Researcher: The target is a DUF7793 domain-containing protein from Flavobacteriaceae.

Target sequence: MSKMIGFNNAMFWTDEANILYCEFNNDDAGAKLELSLLKSYIAAIIKLCNGKAMPFIIDLKGARGTFSIAAAKYLASNPELEKLKISESYISNTIGTKLLIGFYKRLYDPITPFGVFKDIAAAKKHSLAIKNNLYESN

Starting minibinder sequence: MSDDDDPITVVLHKDGRTFIFEHSSLRVFFRQFPHIRRRIGPTLAAKLLVALDRELLAQRRARQ

Modelled complex:
């Protein structure tokens, strides 16, 4: 772990393999992620990436609540973030969250490669495989 | 204005690593603290609490 930013219900960090990690822990099940807070989270992520494109791992095991539609659209269409995302690996242990991620990705961001995994080790293995394939592409 | 309602920013530098914690209130910080401790470990988490205490004392002095 090289740098870490904790910001309200989120923690963001990078490792030596240049993977960006996001962890969301929201014990308030009634919480809704509004656009203004999402913008702050995106700013922290962009700062940590420091202009380097990397795989993203998004740990949602502790996340509860929903997005606003405005937040979802902003996340999917942010051009600075799009340049930085090589792939998205979501971590979830519920079928409901897995289905919502798939629905969101098909509606708003059909381009960025993604997967849903049970744990961080599986997500990291997938992220490194994608990164290595880009480096070794024919 | 309540001290507990003020935003908190705490920065910790250790062993070439940088940790920045920004929370909208002390209550939000402590709700997140178990997750922070799990990620950074107990030694750095203790140092973070010391840094937080110093920040809170500085804020109280600025009001007097």
């Amino acid at each position: 772990m090289s740098k870490m930013i904790g910001f309200n219900n989120a923690m963001f960090w990078t490792d030596e393999a240049n993977i960006l990690y996001c962890e969301f822990n929201n014990d308030d099940a009634g919480a809704k992620l509004e656009l203004s807070l999402l913008k702050s989270y995106i700013a922290a992520i962009i700062k940590l990436c420091n202009g380097k494109a990397m795989p993203f791992i998004i740990d949602l095991k502790g996340a509860r609540g929903t997005f606003s539609i405005a937040a979802a659209k902003y996340l999917a269409s942010n051009p600075e973030l799009e340049k930085l995302k090589i792939s998205e690996s979501y971590i979830s242990n519920t079928i409901g969250t897995k289905l919502l991620i798939g629905f969101y990705k098909r509606l708003y961001d059909p381009i960025t490669p993604f997967g849903v995994f049970k744990d961080i080790a599986a997500a990291k293995k997938h992220s490194l495989a994608i990164k290595n394939n880009l480096y070794e592409s024919n | 204005m309540s001290d507990d309602d003020d935003p908190i920013t705490v920065v910790l530098h250790k062993d070439g690593r940088t940790f920045i914690f920004e929370h909208s209130s002390l209550r939000v910080f402590f709700r997140q603290f178990p997750h922070i401790r799990r990620r950074i470990g107990p030694t750095l988490a203790a140092k973070l609490l010391v840094a937080l205490d110093r920040e809170l004392l500085a804020q109280r002095r600025a009001r007097q």

Modeller: All the structures and outcomes here are computed rather than measured, with each predicted complex judged at its interface.

Researcher: What happens with S to N at position 24 of the binder? S24 sits in a loop, where its backbone hydrogen-bonds to the target's N8.

Modeller: The variant ranks worse, so the starting design remains the baseline. It has no reliably predicted binding pose. Since the original bond uses the backbone, the small serine may matter for the shape of the loop.

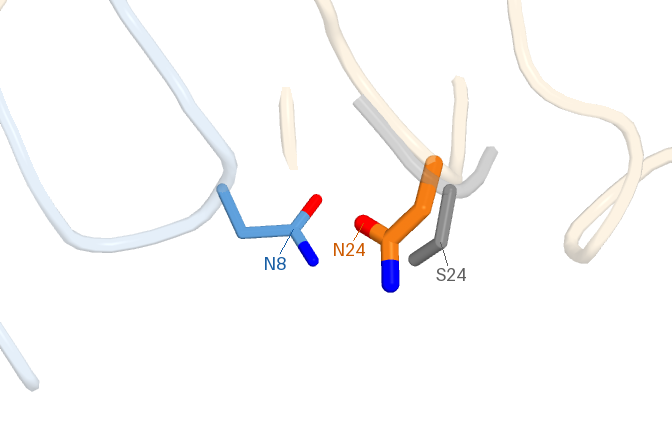
S to N at position 24 is overlaid on the earlier design's pose, with the old side chain gray, the new one orange and target N8 blue. Only one of the repeated predictions is pictured each time, with dashes for its possible hydrogen bonds; a bond that most other predictions lack is treated as absent in the text.

Researcher: In the binder's second strand, F21 rests against target M4 and G6. What about F to S at position 21?

Modeller: The modelled interaction gets much weaker, and the binder cannot be placed with confidence. Serine is small and polar, so it probably leaves bare a surface that the hydrophobic ring covers.

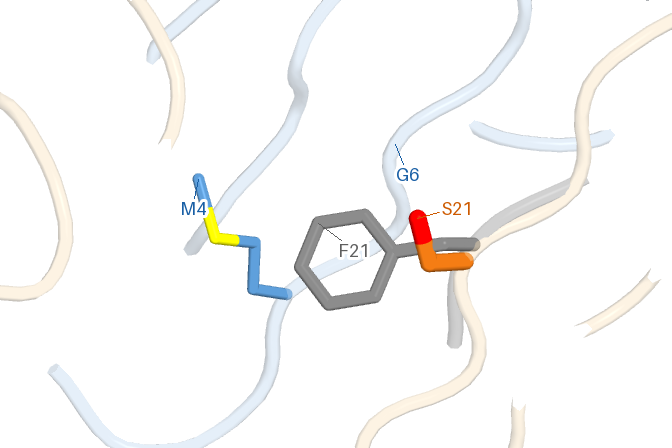
F to S at position 21 is overlaid on the earlier pose beside target M4 and G6.

Researcher: Its neighbor E22 forms backbone hydrogen bonds with target G6 and N8 and lies against F7. How does E to I at position 22 fare?

Modeller: It ranks far better and becomes the baseline. I22 keeps the same backbone bonds and the contact with F7, so the likely gain is in side-chain chemistry. Isoleucine suits an aromatic neighbor better than charged glutamate does, and its branched shape favors a strand.

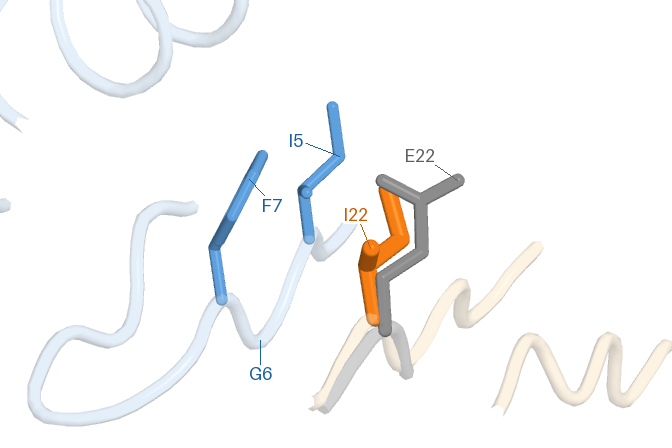
E to I at position 22 is shown with target I5, G6 and F7.

Researcher: In the binder's first helix, I36 touches target M11. What does I to A at position 36 do?

Modeller: That variant ranks far lower, and its position on the target is uncertain. Alanine's single methyl group is probably too short to maintain hydrophobic contact with the methionine.

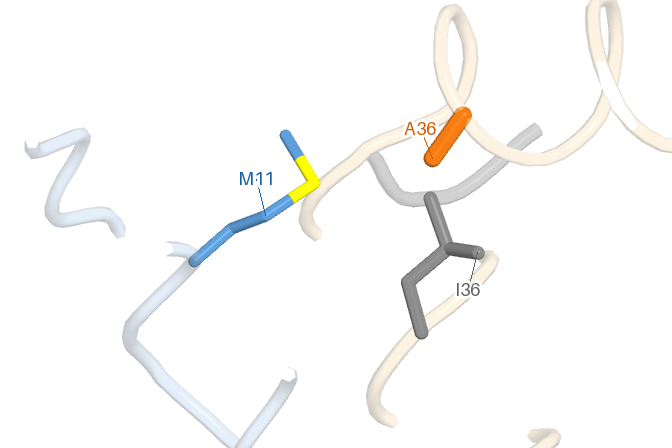
I to A at position 36 is shown with target M11.

Researcher: Back on the binder's strand, R17 only grazes target S2. What about R to S at position 17?

Modeller: It ranks far worse, with no dependable pose. So slight a contact does not explain so large a drop, though the long side chain may help support this end of the strand.

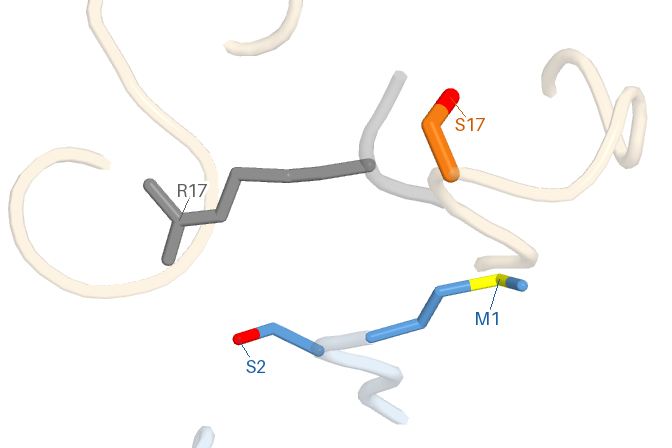
R to S at position 17 appears beside target M1 and S2.

Researcher: And I to F at position 36, the helix site that meets target M11?

Modeller: The modelled interaction becomes much weaker, so I36 stays. F36 still touches M11, but binder R31 loses a hydrogen bond to target N9, perhaps because the ring shifts the helix. Together with the alanine result, this suggests that the site needs a particular size and shape of hydrophobic group.

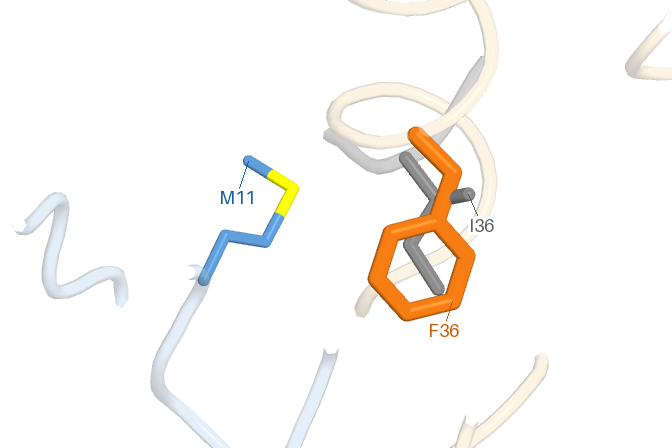
I to F at position 36 appears beside target M11.

Researcher: F to Y at position 21 adds a hydroxyl to the ring that lies on target M4 and G6. How does that compare?

Modeller: It ranks far below the baseline, and the prediction gives no trustworthy arrangement. An aromatic ring alone seems insufficient. The hydroxyl may crowd its neighbors or be buried without a hydrogen-bond partner.

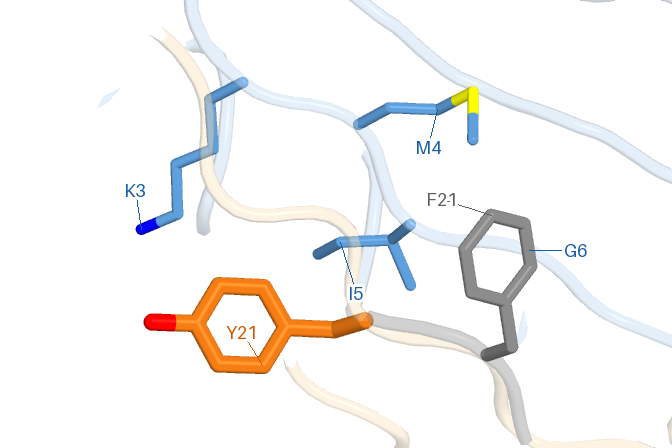
F to Y at position 21 is shown with target K3, M4, I5 and G6.

Researcher: V28, in the binder's first helix, leans on target N8. What follows from V to A at position 28?

Modeller: This ranks better and is carried forward alongside I22. A28 still touches N8. Binder H23 gains contact with target F7 and a hydrogen bond to N8, while binder T18 gains a backbone bond to target S2. In exchange, I22 loses its backbone bond to N8, and binder R31 and Q32 lose hydrogen bonds to target N9. The smaller side chain may let the binder settle into a better overall fit.

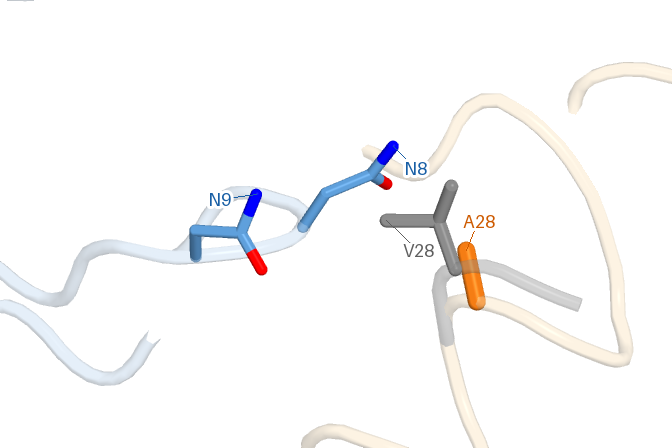
V to A at position 28 is shown with target N8 and N9.

Researcher: What about F to W at position 19, where the binder's strand presses against target M4?

Modeller: The modelled interaction gets stronger, and W19 joins the baseline. It touches target K3 as well as M4, so the broader ring probably helps by covering more surface. Binder T18 trades its backbone bond with target S2 for one with M1. Binder R17 moves from target S2 to K3, bringing two positive charges close together.

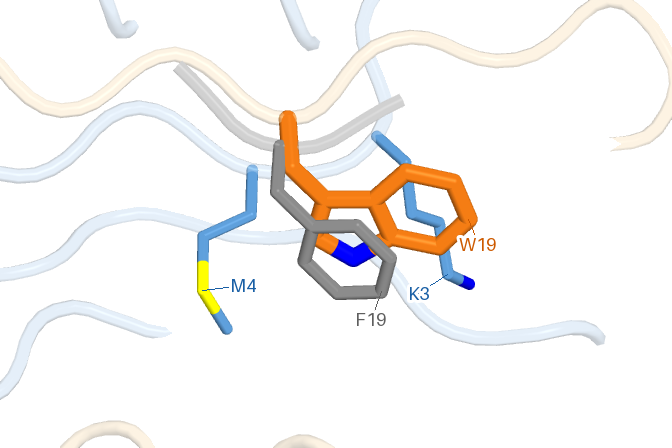
F to W at position 19 appears with target K3 and M4.

Researcher: R to E at position 17 reverses the charge that now lies against target K3. What is the result?

Modeller: The ranking is essentially unchanged, and the baseline keeps R17. E17 still touches K3, and the like-charge pairing is gone, but no salt bridge appears. Length may matter more than charge here, which would fit the serine result, although that comes from a different baseline.

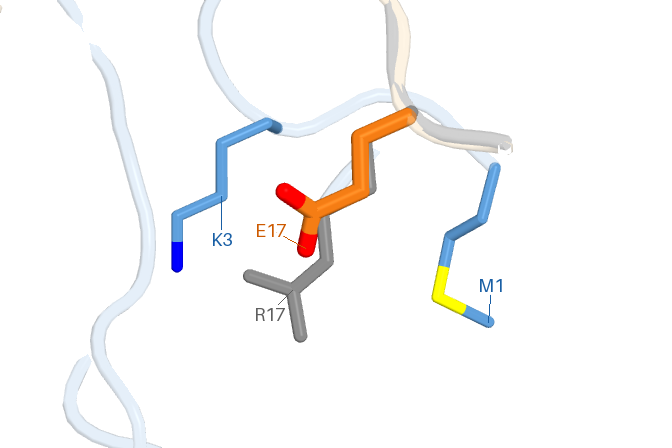
R to E at position 17 is shown with target M1 and K3.

Researcher: With binder W19 spanning target K3 and M4, how does W to S at position 19 fare?

Modeller: It ranks far lower, and how the two chains meet becomes unclear. Serine presumably cannot replace the broad face that tryptophan offers to the methionine and lysine.

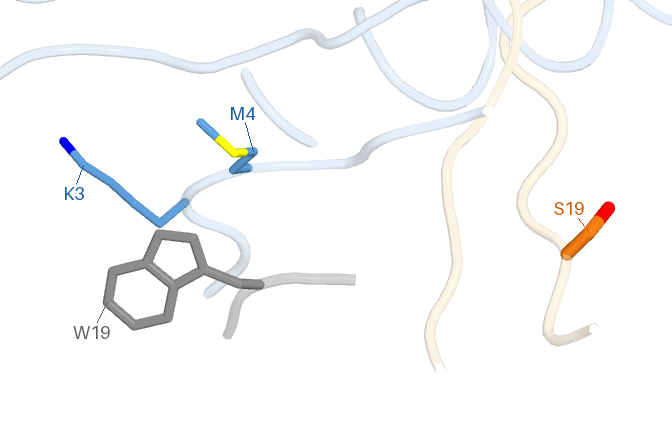
W to S at position 19 is overlaid on the earlier pose beside target K3 and M4.

Researcher: Q32, in the binder's first helix, now only brushes target F7 through M11 and N25. What does Q to R at position 32 do?

Modeller: The variant ranks far worse and lacks a reliable pose. Those light contacts offer no clear explanation. With so many target residues nearby, there may be too little room for a longer, charged side chain.

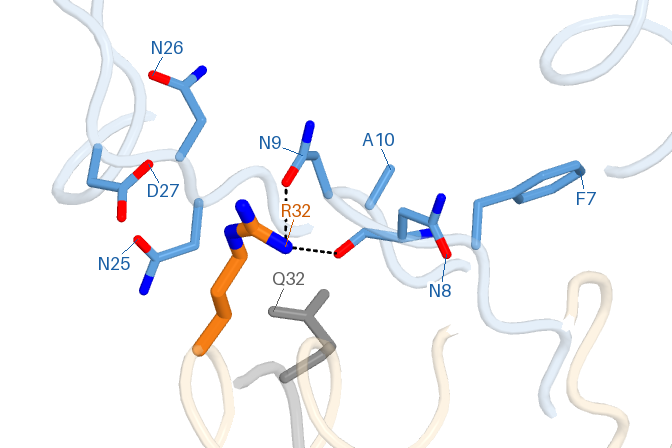
Q to R at position 32 is shown among target F7, N8, N9, A10, N25, N26 and D27.

Researcher: Binder F21 still rests on target M4 in this baseline. What about F to H at position 21?

Modeller: The modelled interaction gets much weaker, and the binder's placement is in doubt. Serine, tyrosine and histidine differ in size but all add polarity, which suggests that this site prefers a fully nonpolar side chain.

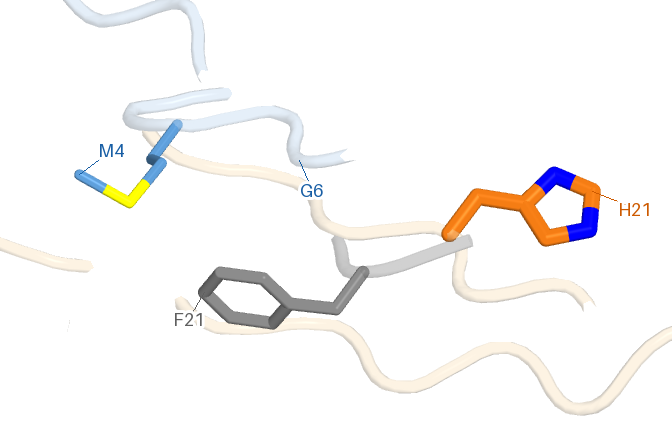
F to H at position 21 is overlaid on the earlier pose beside target M4 and G6.

Researcher: T18, on the binder's strand, makes backbone hydrogen bonds with target M1 and K3. How does T to A at position 18 rank?

Modeller: Far lower, with no convincing arrangement of the complex. Alanine could make the same backbone bonds, so the contacts alone do not account for it. Threonine favors strands more than alanine does and may hold the backbone in shape for pairing.

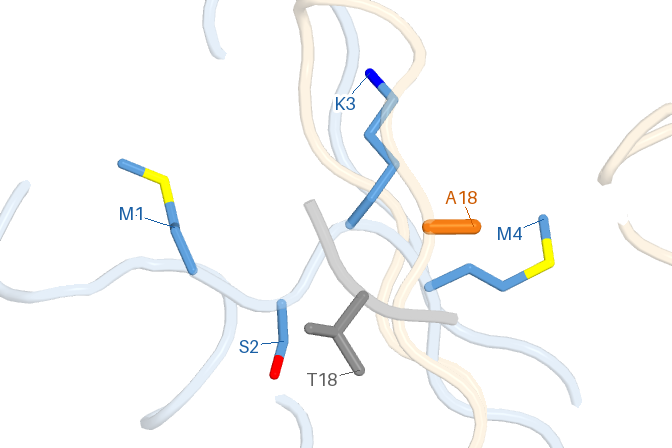
T to A at position 18 is overlaid on the earlier pose beside target M1, S2, K3 and M4.

Researcher: W to Y at position 19 puts a different aromatic ring at the site touching target K3 and M4. What happens?

Modeller: It ranks far worse, and its contacts cannot be predicted reliably. Size alone is an unlikely cause, since phenylalanine supports a pose in earlier baselines. Tyrosine's hydroxyl may be poorly accommodated, and its ring covers less than tryptophan's.

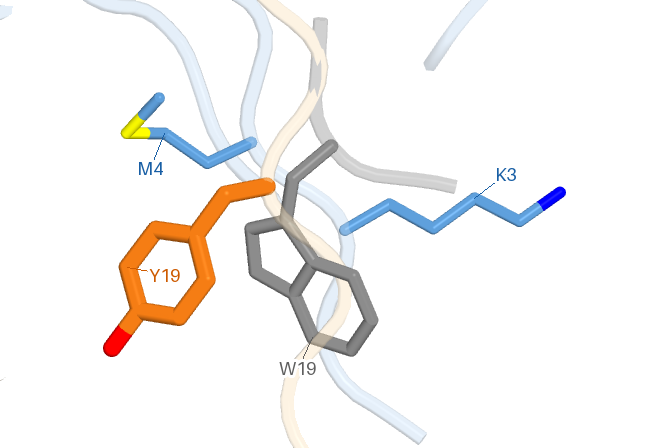
W to Y at position 19 appears with target K3 and M4.

Researcher: R38, in the binder's first helix, forms a salt bridge with target E23. What comes of R to M at position 38?

Modeller: The modelled interaction becomes much weaker, with no well-defined pose. Methionine is long but uncharged, so losing the attraction to E23 is the likely cause.

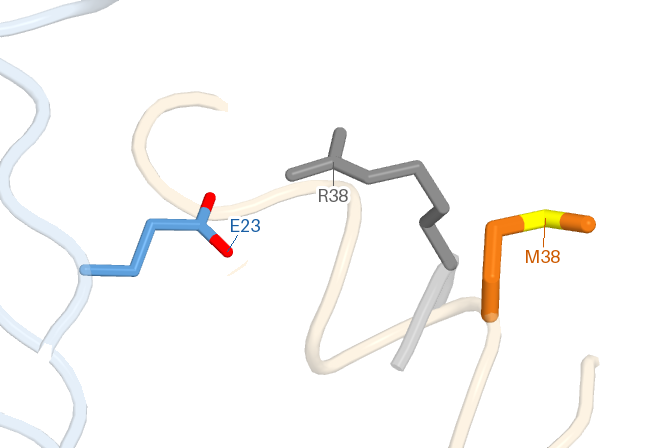
R to M at position 38 is overlaid on the earlier pose beside target E23.

Researcher: On the same helix, H35 lies against target N25. What about H to E at position 35?

Modeller: That ranks far lower, leaving the baseline as it is. E35 touches target M11 and E23, putting two negative charges together, and binder R38 loses its salt bridge to E23. Binder Q32 gains contact with M11 and a hydrogen bond to the backbone of target A10, but these apparently cannot offset the repulsion and the lost bridge.

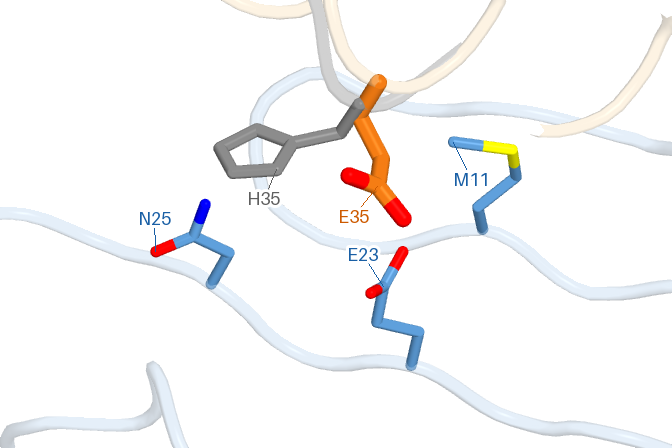
H to E at position 35 is shown with target M11, E23 and N25.

Researcher: Which design ranks highest overall?

Modeller: The one combining E to I at position 22, V to A at position 28 and F to W at position 19. It ranks far better than the start, and its interface is predicted with confidence.

Its sequence is: MSDDDDPITVVLHKDGRTWIFIHSSLRAFFRQFPHIRRRIGPTLAAKLLVALDRELLAQRRARQ

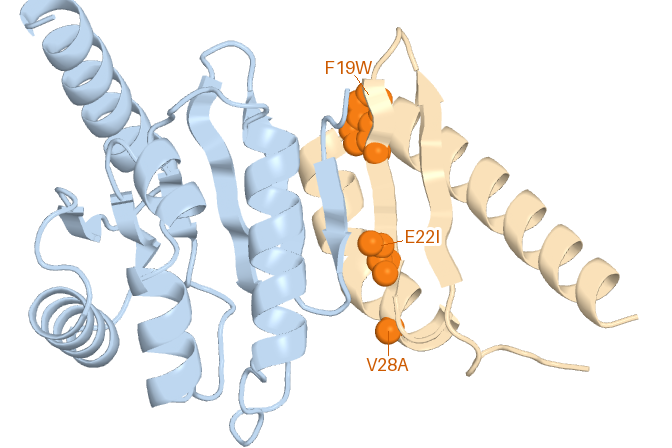
The whole final complex shows the target in pale blue and the binder in pale orange, with side chains that differ from the start as orange spheres.

Researcher: What does this target want from a binder?

Modeller: The predictions favor a strand that pairs with the target's N-terminal backbone, here through binder T18, I20 and I22, followed by H23 and S24 hydrogen-bonding to target N8. Along that strand, they favor tryptophan at 19 over target K3 and M4, phenylalanine at 21 against M4, and isoleucine at 22 against F7. Threonine at 18, serine at 24 and a long side chain of either charge at 17 appear to support this arrangement.

On the binder's helix, they favor a small residue at 28 beside target N8, a medium-sized aliphatic one at 36 against M11, and a positive charge at 38 facing E23. Binder R39 also forms salt bridges with target E23 and D59, though no variant tests it.

The predictions argue against small or polar replacements at binder positions 19 and 21, shrinking 17 or 18, a much smaller or bulkier residue at 36, and arginine at 32. Near target E23, they favor keeping the positive charge at 38 and avoiding a negative one at 35.